The binder covers a largely helical patch of the DNA polymerase III alpha subunit from Oscillospiraceae, where exposed hydrophobic side chains are bordered by loops carrying charged and polar groups. The sequence shown may be just one domain of that protein.

Target: MMLDKLPGTALDFDERGASNAFSVIAPILDATGGLTLSQLATLTGLEGSTIQNWIKRGWVAPTVGKKYGERQVVRIMLINILRGTIKLEDIARLMEYINGEVDDLSDDIMHDTELYNLMCQMLTAMTRDNLHSREEIDEEIEKRLDRSFEGENRKRLRRVLLIMILGYRASYYRRMAENEFAELEYEY

Starting binder, a 66-residue minibinder: MSEELEEDARIFEKMIEAYLERIEEESGEVDEDDLEYIVSIAEENMRLLFGEEDFDGIREEYDRLQ

Modelled complex:
Amino acid sequence: MMLDKLPGTALDFDERGASNAFSVIAPILDATGGLTLSQLATLTGLEGSTIQNWIKRGWVAPTVGKKYGERQVVRIMLINILRGTIKLEDIARLMEYINGEVDDLSDDIMHDTELYNLMCQMLTAMTRDNLHSREEIDEEIEKRLDRSFEGENRKRLRRVLLIMILGYRASYYRRMAENEFAELEYEY
Amino acid sequence: MSEELEEDARIFEKMIEAYLERIEEESGEVDEDDLEYIVSIAEENMRLLFGEEDFDGIREEYDRLQ
């Protein structure tokens, strides 16, 4: 599976940067102080009302102003990757599973940007190496997870990454099928 | 020249710099073919976010500043 687009967005992507894939966006965020809703909608292919609803539902952290920063952007990208395959409420539960629910304490296993970058790195490597089965993917995740992750945190990360990689690939192939169907309609 | 155009050209420049740093860290030296490719990727991404009409002005300003 080729990563010619930055996952969760419409942006072109160079696979050589897979270890820090979010850096495709980060300079824009640094220079602008965040994206407008219109820019974020264009970036993701989502309607602005959809993005606002996700914030209203509590799935994305609220903005302080009218600009969407890294915290919002990366979470929206992650949801956008998975929503083609996994129900939105289940995606929210998945994110809680790795970060816990304690509002006043930072107990995150892995920040969303770091998780995003790791997923992209793993997707690139597994696609290059033709790893396709659940067992192959699960084993490769275990090999690539930093040894500092132990116990329950490691188990949760391993499961979340497996679900994310499978969800991305399922969504990718679904889009390919939809595109082929659209070409058929055009021919008529 | 408008302040918006100069600001957007600086965003473009920062994107190119960030991409070059990332490639250099992962692969070593960046040659002229790599630079041309990175510039083209940054351009395509900016065109998407700012629209083609807006980007033509951004690209002209970037070229002028070089």

All the structures and binding effects here come from computational prediction, and none from a laboratory measurement.

At the start, the binder's first helix lies against target Val24, Ile28 and Ala31, while its second reaches target Leu11, Asp14, Arg16, Thr42 and Leu43. Each mutant edits the binder and is compared with the working design, meaning the best one so far.

The binder with methionine 15 to arginine and asparagine 45 to glycine is predicted to underperform the working design. Met15 rests on target Ile28, while Asn45 touches target Leu11 and hydrogen-bonds to the Asp12 backbone. The mutant cannot be placed reliably. A charge against a hydrophobic residue could be responsible, as could a helix loosened by glycine.

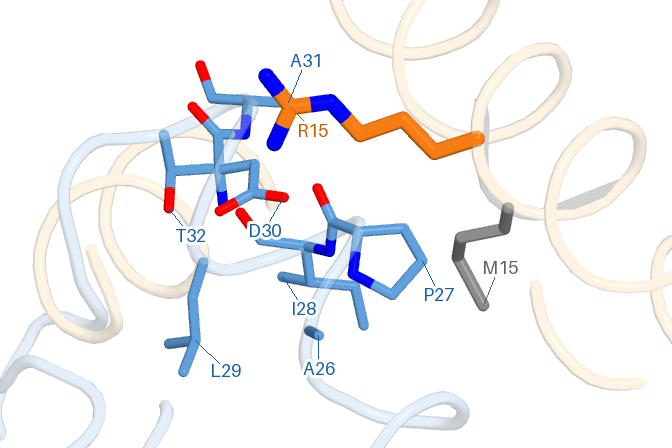
Methionine 15 to arginine, laid onto the earlier pose near target Ile28, with the old side chain gray, the new one orange and target residues blue. The close-ups each come from a single predicted structure, whose polar contacts are dashed; some don't hold up in repeat predictions, and the text doesn't count them.

Following methionine 15 to serine and leucine 49 to isoleucine, the binder is expected to bind about as strongly as before. Ser15 still touches target Ile28, and Ile49 adds target Leu35 and Gln39 to the Leu43 contact. The binder shifts, with Arg22 gaining a salt bridge to target Asp30 and Ile11 losing target Ile28 and Ala31, so gains may offset losses.

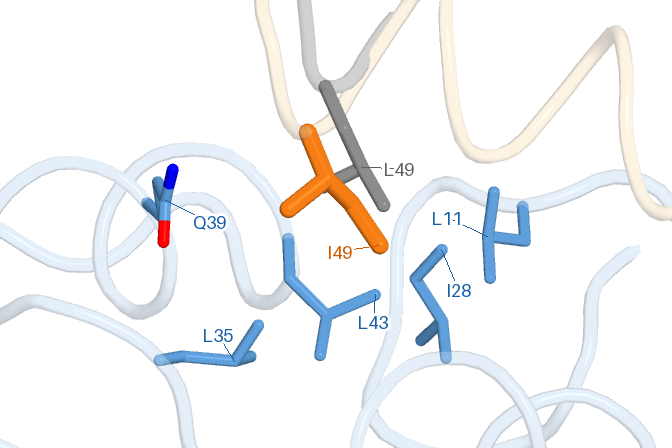
Leucine 49 to isoleucine, with target Leu35, Gln39 and Leu43.

The arginine 22 to glutamate, leucine 49 to alanine mutant is dropped, with weaker predicted binding. Arg22 hydrogen-bonds to target Ser23, and Leu49 covers target Leu43. The new pose is uncertain, but alanine offers less hydrophobic surface, and glutamate brings negative charge toward a patch that already has acidic residues.

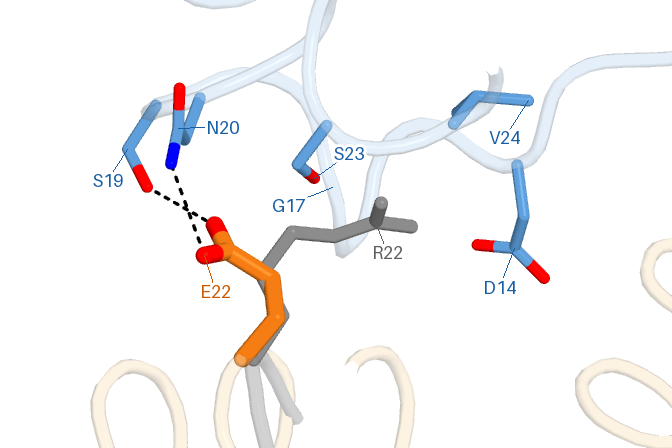
Arginine 22 to glutamate, with target Gly17 and Ser23.

The binder with aspartate 34 to alanine and asparagine 45 to proline roughly matches the working design in the prediction. It loses Asp34's salt bridge to target Arg16 and Asn45's hydrogen bond, though Pro45 still touches target Leu11. As the binder shifts, Tyr37 meets target Arg16 and Tyr19 meets target Pro27, perhaps compensating.

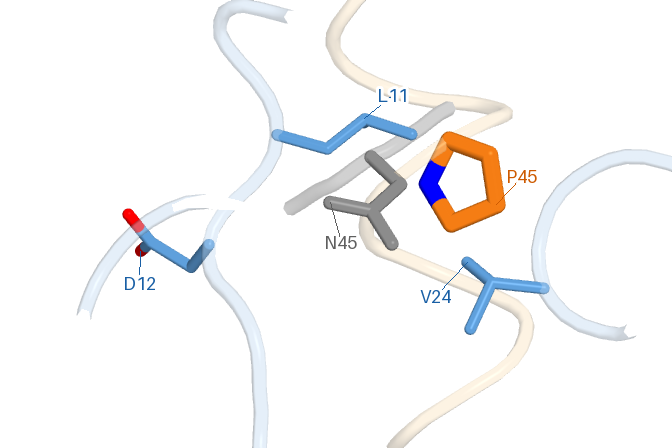
Asparagine 45 to proline, with target Leu11 and Asp12.

After leucine 49 to asparagine and phenylalanine 50 to leucine, modelled binding is weaker, and no dependable pose emerges. Asparagine is a poor chemical partner for target Leu43, which Leu49 covers. Phe50 only grazes target Gln39, so any cost there may involve the binder's own packing.

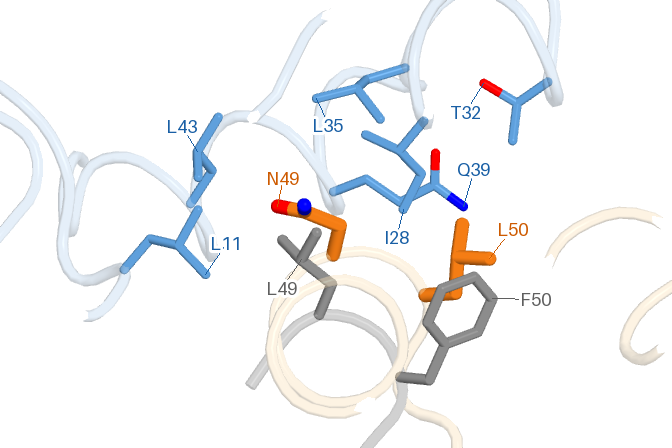
Leucine 49 to asparagine and phenylalanine 50 to leucine, with target Gln39 and Leu43.

The arginine 22 to valine, glutamate 44 to proline mutant brings no real predicted gain or loss. Val22 gives up the hydrogen bond to target Ser23 but keeps Gly17 and adds Asn20. Pro44, like the glutamate, merely brushes target Asp12. The Ser23 bond therefore looks dispensable in this combination.

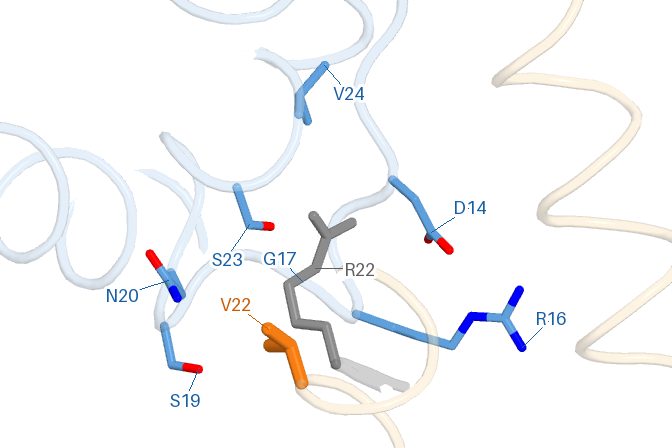
Arginine 22 to valine, with target Gly17, Asn20 and Ser23.

With isoleucine 23 to valine and phenylalanine 50 to asparagine, the binder is predicted to fall behind the working design. Ile23 leans on target Arg16, and valine shortens its reach, while asparagine replaces a large hydrophobic ring with a polar group. Without a trustworthy pose, I cannot say which matters.

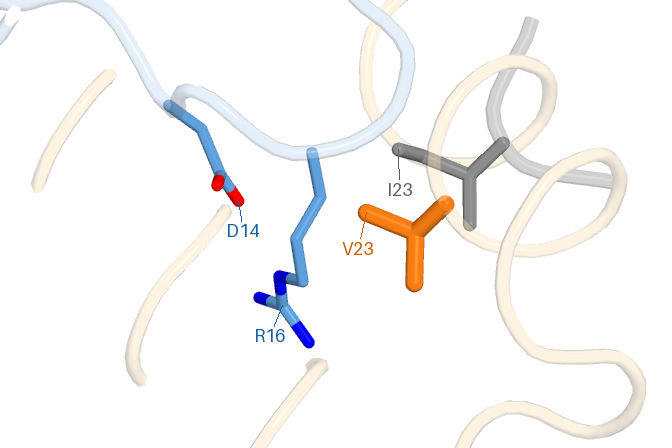
Isoleucine 23 to valine, with target Asp14 and Arg16.

Following glutamate 26 to valine and isoleucine 38 to valine, the binder is expected to bind more weakly. Valine cannot reproduce Glu26's hydrogen bond to target Ser19, and Ile38 has only a marginal contact with target Asp14. The mutant's placement is unresolved, and valine's modest helix propensity may also contribute.

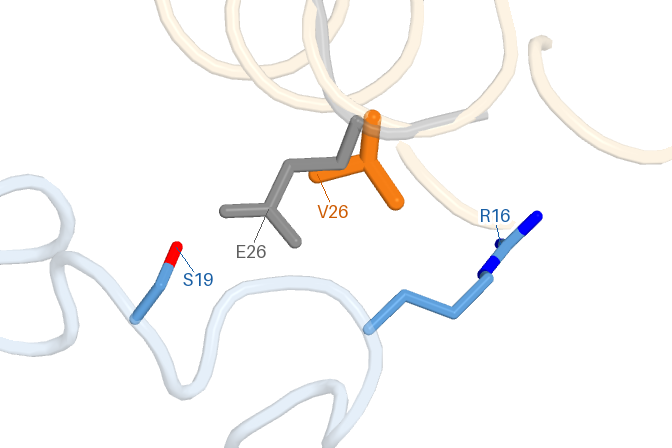
Glutamate 26 to valine, laid onto the earlier pose by target Arg16 and Ser19.

The glutamate 44 to aspartate, phenylalanine 50 to alanine mutant is discarded, with much weaker predicted binding and no reliable pose. The original residues scarcely reach target Asp12 and Gln39, so contacts explain little. Every replacement of Phe50 has accompanied a decline, which suggests that it supports the binder's fold.

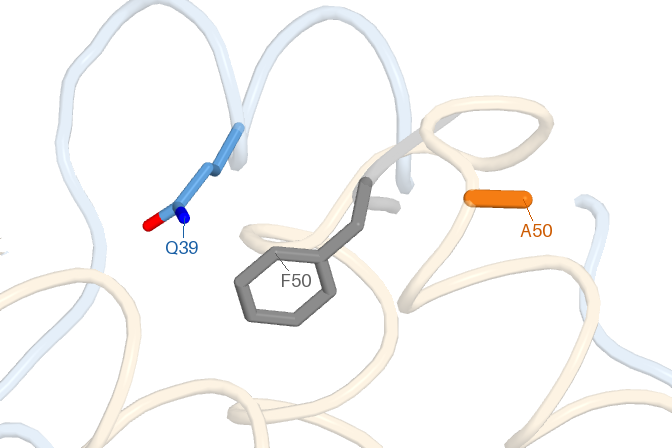
Phenylalanine 50 to alanine, laid onto the earlier pose by target Gln39.

The binder with leucine 20 to alanine and glycine 57 to aspartate is predicted to outbind the working design by a wide margin, and takes its place. Neither position holds a steady target contact before or after. The binder shifts, however: Lys14 and Met15 gain target Ala31, and Tyr19 gains target Pro27, while Ile11 leaves target Ile28, Arg22 leaves Gly17 and Ile23 leaves Arg16.

Similar shifts occur in mutants with no gain, so these contacts are not a full explanation. Alanine may alter how the helices fit together, and replacing glycine may steady the third helix, but the two effects cannot be separated.

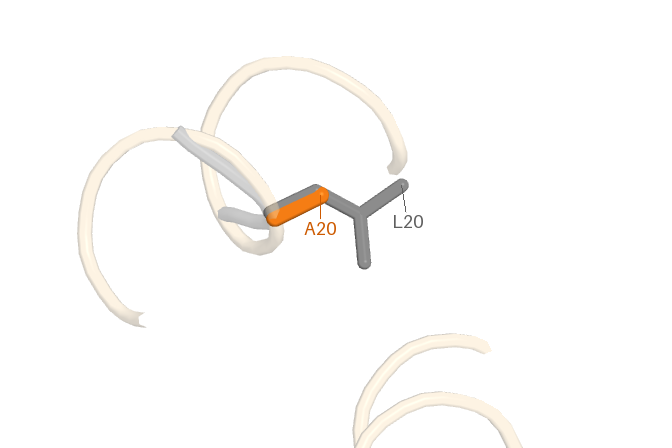
Leucine 20 to alanine, with the old binder laid onto the new pose and no target residue close enough to draw.

Following alanine 18 to leucine and aspartate 54 to glutamate, computed binding is weaker. Ala18 sits against target Pro27; leucine keeps that contact and reaches Asp30, while Met15 loses target Ala31. Position 54 has no steady target contact either way. The extra bulk may be nudging the first helix out of place.

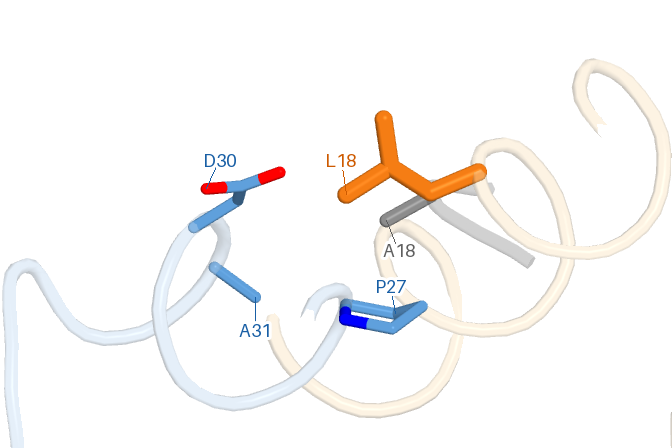
Alanine 18 to leucine, with target Pro27, Asp30 and Ala31.

The methionine 15 to tyrosine, tyrosine 19 to proline mutant is dropped, as its predicted binding is far worse. Met15 covers target Ile28 and Ala31, while Tyr19 lies on target Val24 and Pro27 and hydrogen-bonds to the Val24 backbone. The mutant has no credible pose. Proline removes both ring and hydroxyl and may kink the helix, and Tyr15 may crowd the surface.

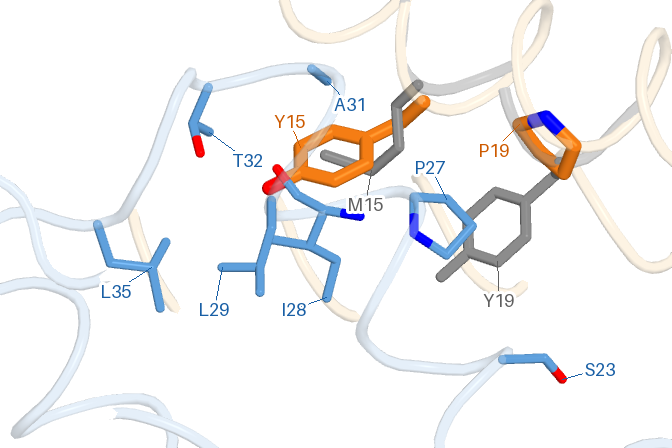
Methionine 15 to tyrosine and tyrosine 19 to proline, laid onto the earlier pose by target Pro27, Ile28 and Ala31.

The binder with alanine 18 to leucine and alanine 20 to leucine is expected to underperform the working design. Again Leu18 extends from target Pro27 to Asp30, and again Met15 loses target Ala31. The restored Leu20 makes no steady target contact. The repetition points toward crowding at 18, although undoing the earlier edit could also cost something.

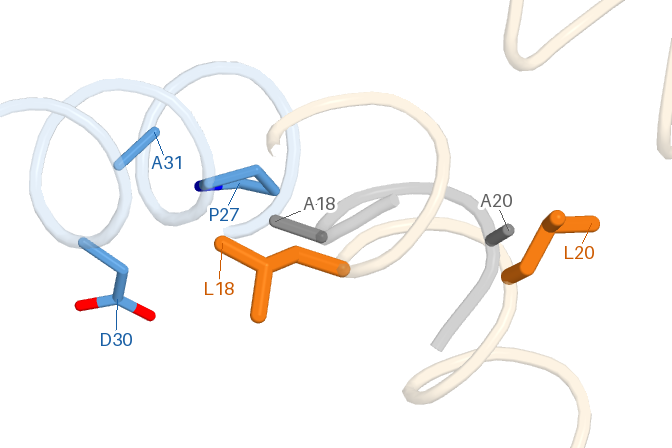
Alanine 18 to leucine and alanine 20 to leucine, with target Pro27, Asp30 and Ala31.

Following serine 27 to lysine and leucine 48 to tryptophan, the binder is predicted to bind more strongly, and this becomes the working design. Trp48 keeps leucine's contacts with target Leu11, Thr42 and Leu43 and extends to Leu35 and Gln39. Neighboring Leu49 gains target Ile28 and a backbone hydrogen bond to target Gln39. Position 27 has no steady target contact, so the broad indole filling a mostly hydrophobic site is the likelier cause, though it is not tested alone.

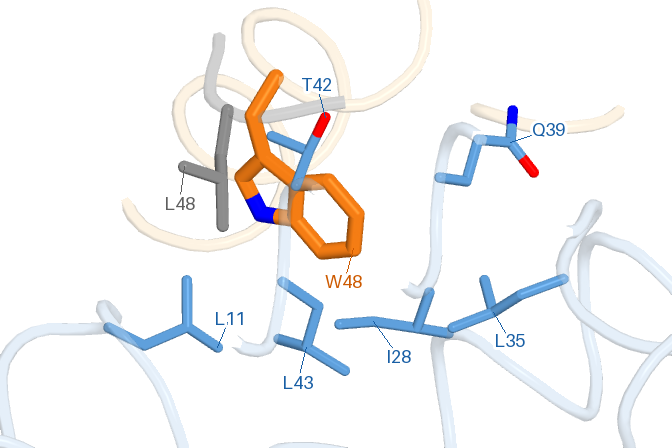
Leucine 48 to tryptophan, with target Leu11, Leu35, Gln39, Thr42 and Leu43.

The alanine 18 to methionine, glutamate 26 to isoleucine mutant is set aside, with far weaker modelled binding and an uncertain pose. Methionine again adds bulk where Ala18 meets target Pro27. Glu26 now only skims target Asn20, so any penalty from isoleucine may reflect a branched hydrophobic residue at a polar edge.

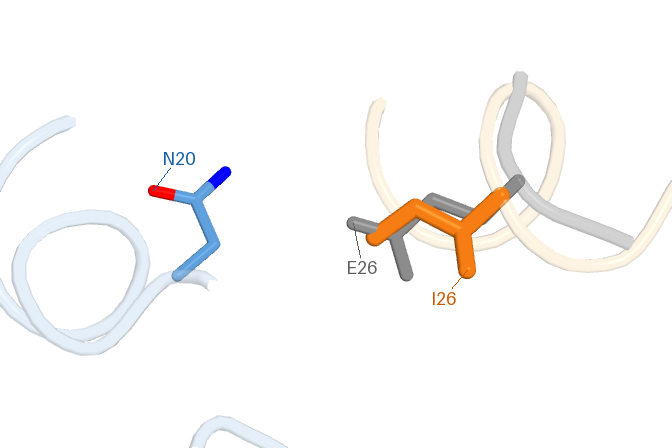
Glutamate 26 to isoleucine, laid onto the earlier pose by target Asn20.

The binder with isoleucine 11 to tyrosine and tryptophan 48 to threonine is predicted to trail the working design badly. No convincing pose is found. Threonine is probably too small to span target Leu11, Leu35 and Leu43 as Trp48 does, and tyrosine may fit poorly where Ile11 meets target Ala31.

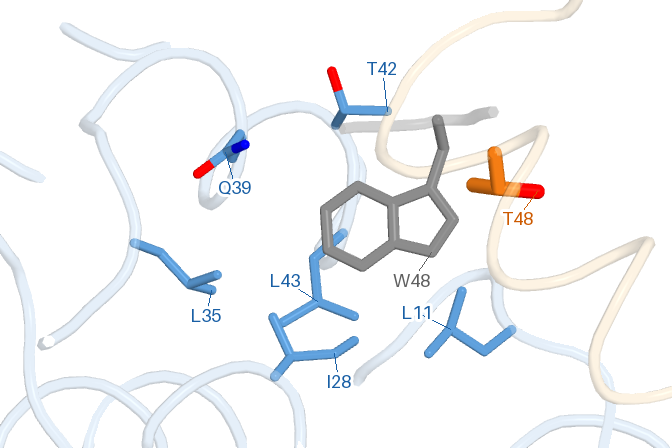
Tryptophan 48 to threonine, with target Leu11, Leu35 and Leu43.

Following alanine 18 to phenylalanine and tyrosine 19 to glycine, computed binding is much weaker. Phe18 spreads from target Pro27 to Asp30 and Ala31, but Gly19 loses the packing and hydrogen bond at target Val24 and hardly reaches Pro27. Ile11 and Met15 also leave target Ala31, and Trp48 leaves target Gln39. The new ring apparently cannot make up for these losses.

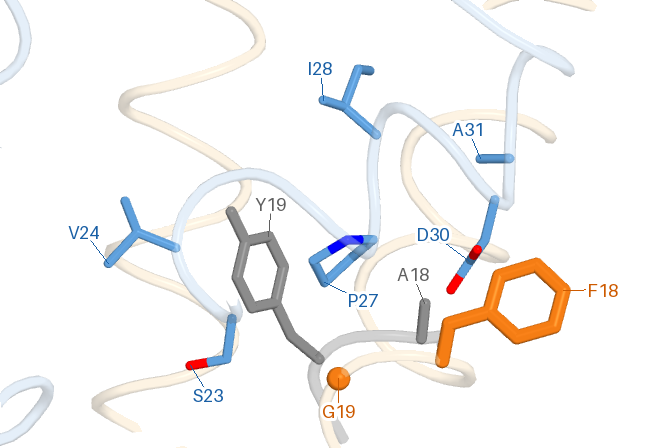
Alanine 18 to phenylalanine and tyrosine 19 to glycine, with target Val24, Pro27, Asp30 and Ala31.

The best design overall carries leucine 20 to alanine, serine 27 to lysine, leucine 48 to tryptophan and glycine 57 to aspartate. It is predicted to bind far better than the start, with a confidently modelled interface.

Final binder: MSEELEEDARIFEKMIEAYAERIEEEKGEVDEDDLEYIVSIAEENMRWLFGEEDFDDIREEYDRLQ

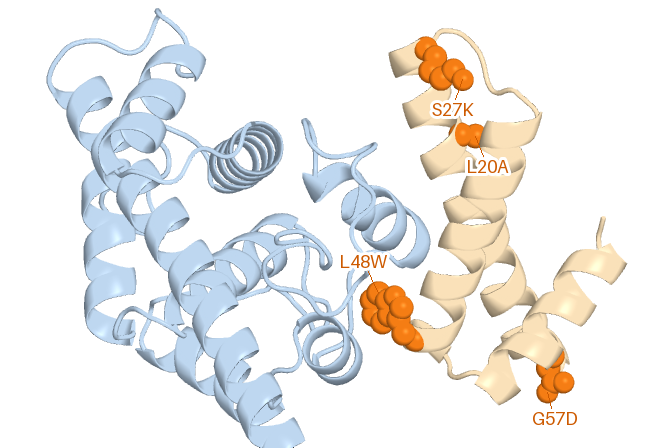
The final complex, with the target pale blue, the binder pale orange and the side chains that differ from the start as orange spheres.

For this target, the predictions favor a large aromatic at binder position 48, covering target Leu11, Leu35 and Leu43, beside leucine or isoleucine at 49. On the first helix, they favor Tyr19 against target Val24 and Pro27, a small residue at 18, and Ile11 and Met15 around target Ala31 and Ile28, although serine is tolerated at 15. The polar links from Arg22 to target Ser23 and Asp34 to target Arg16 appear more negotiable.

Since all edits come in pairs, each preference is an inference. The predictions argue against bulk at 18, arginine or tyrosine at 15, small or polar residues at 48 and 49, branched hydrophobics at 26, and replacing Tyr19 or Phe50. They also favor keeping Ala20 and Asp57 together, since the largest predicted gain comes from this pair, which holds no steady contact with the target.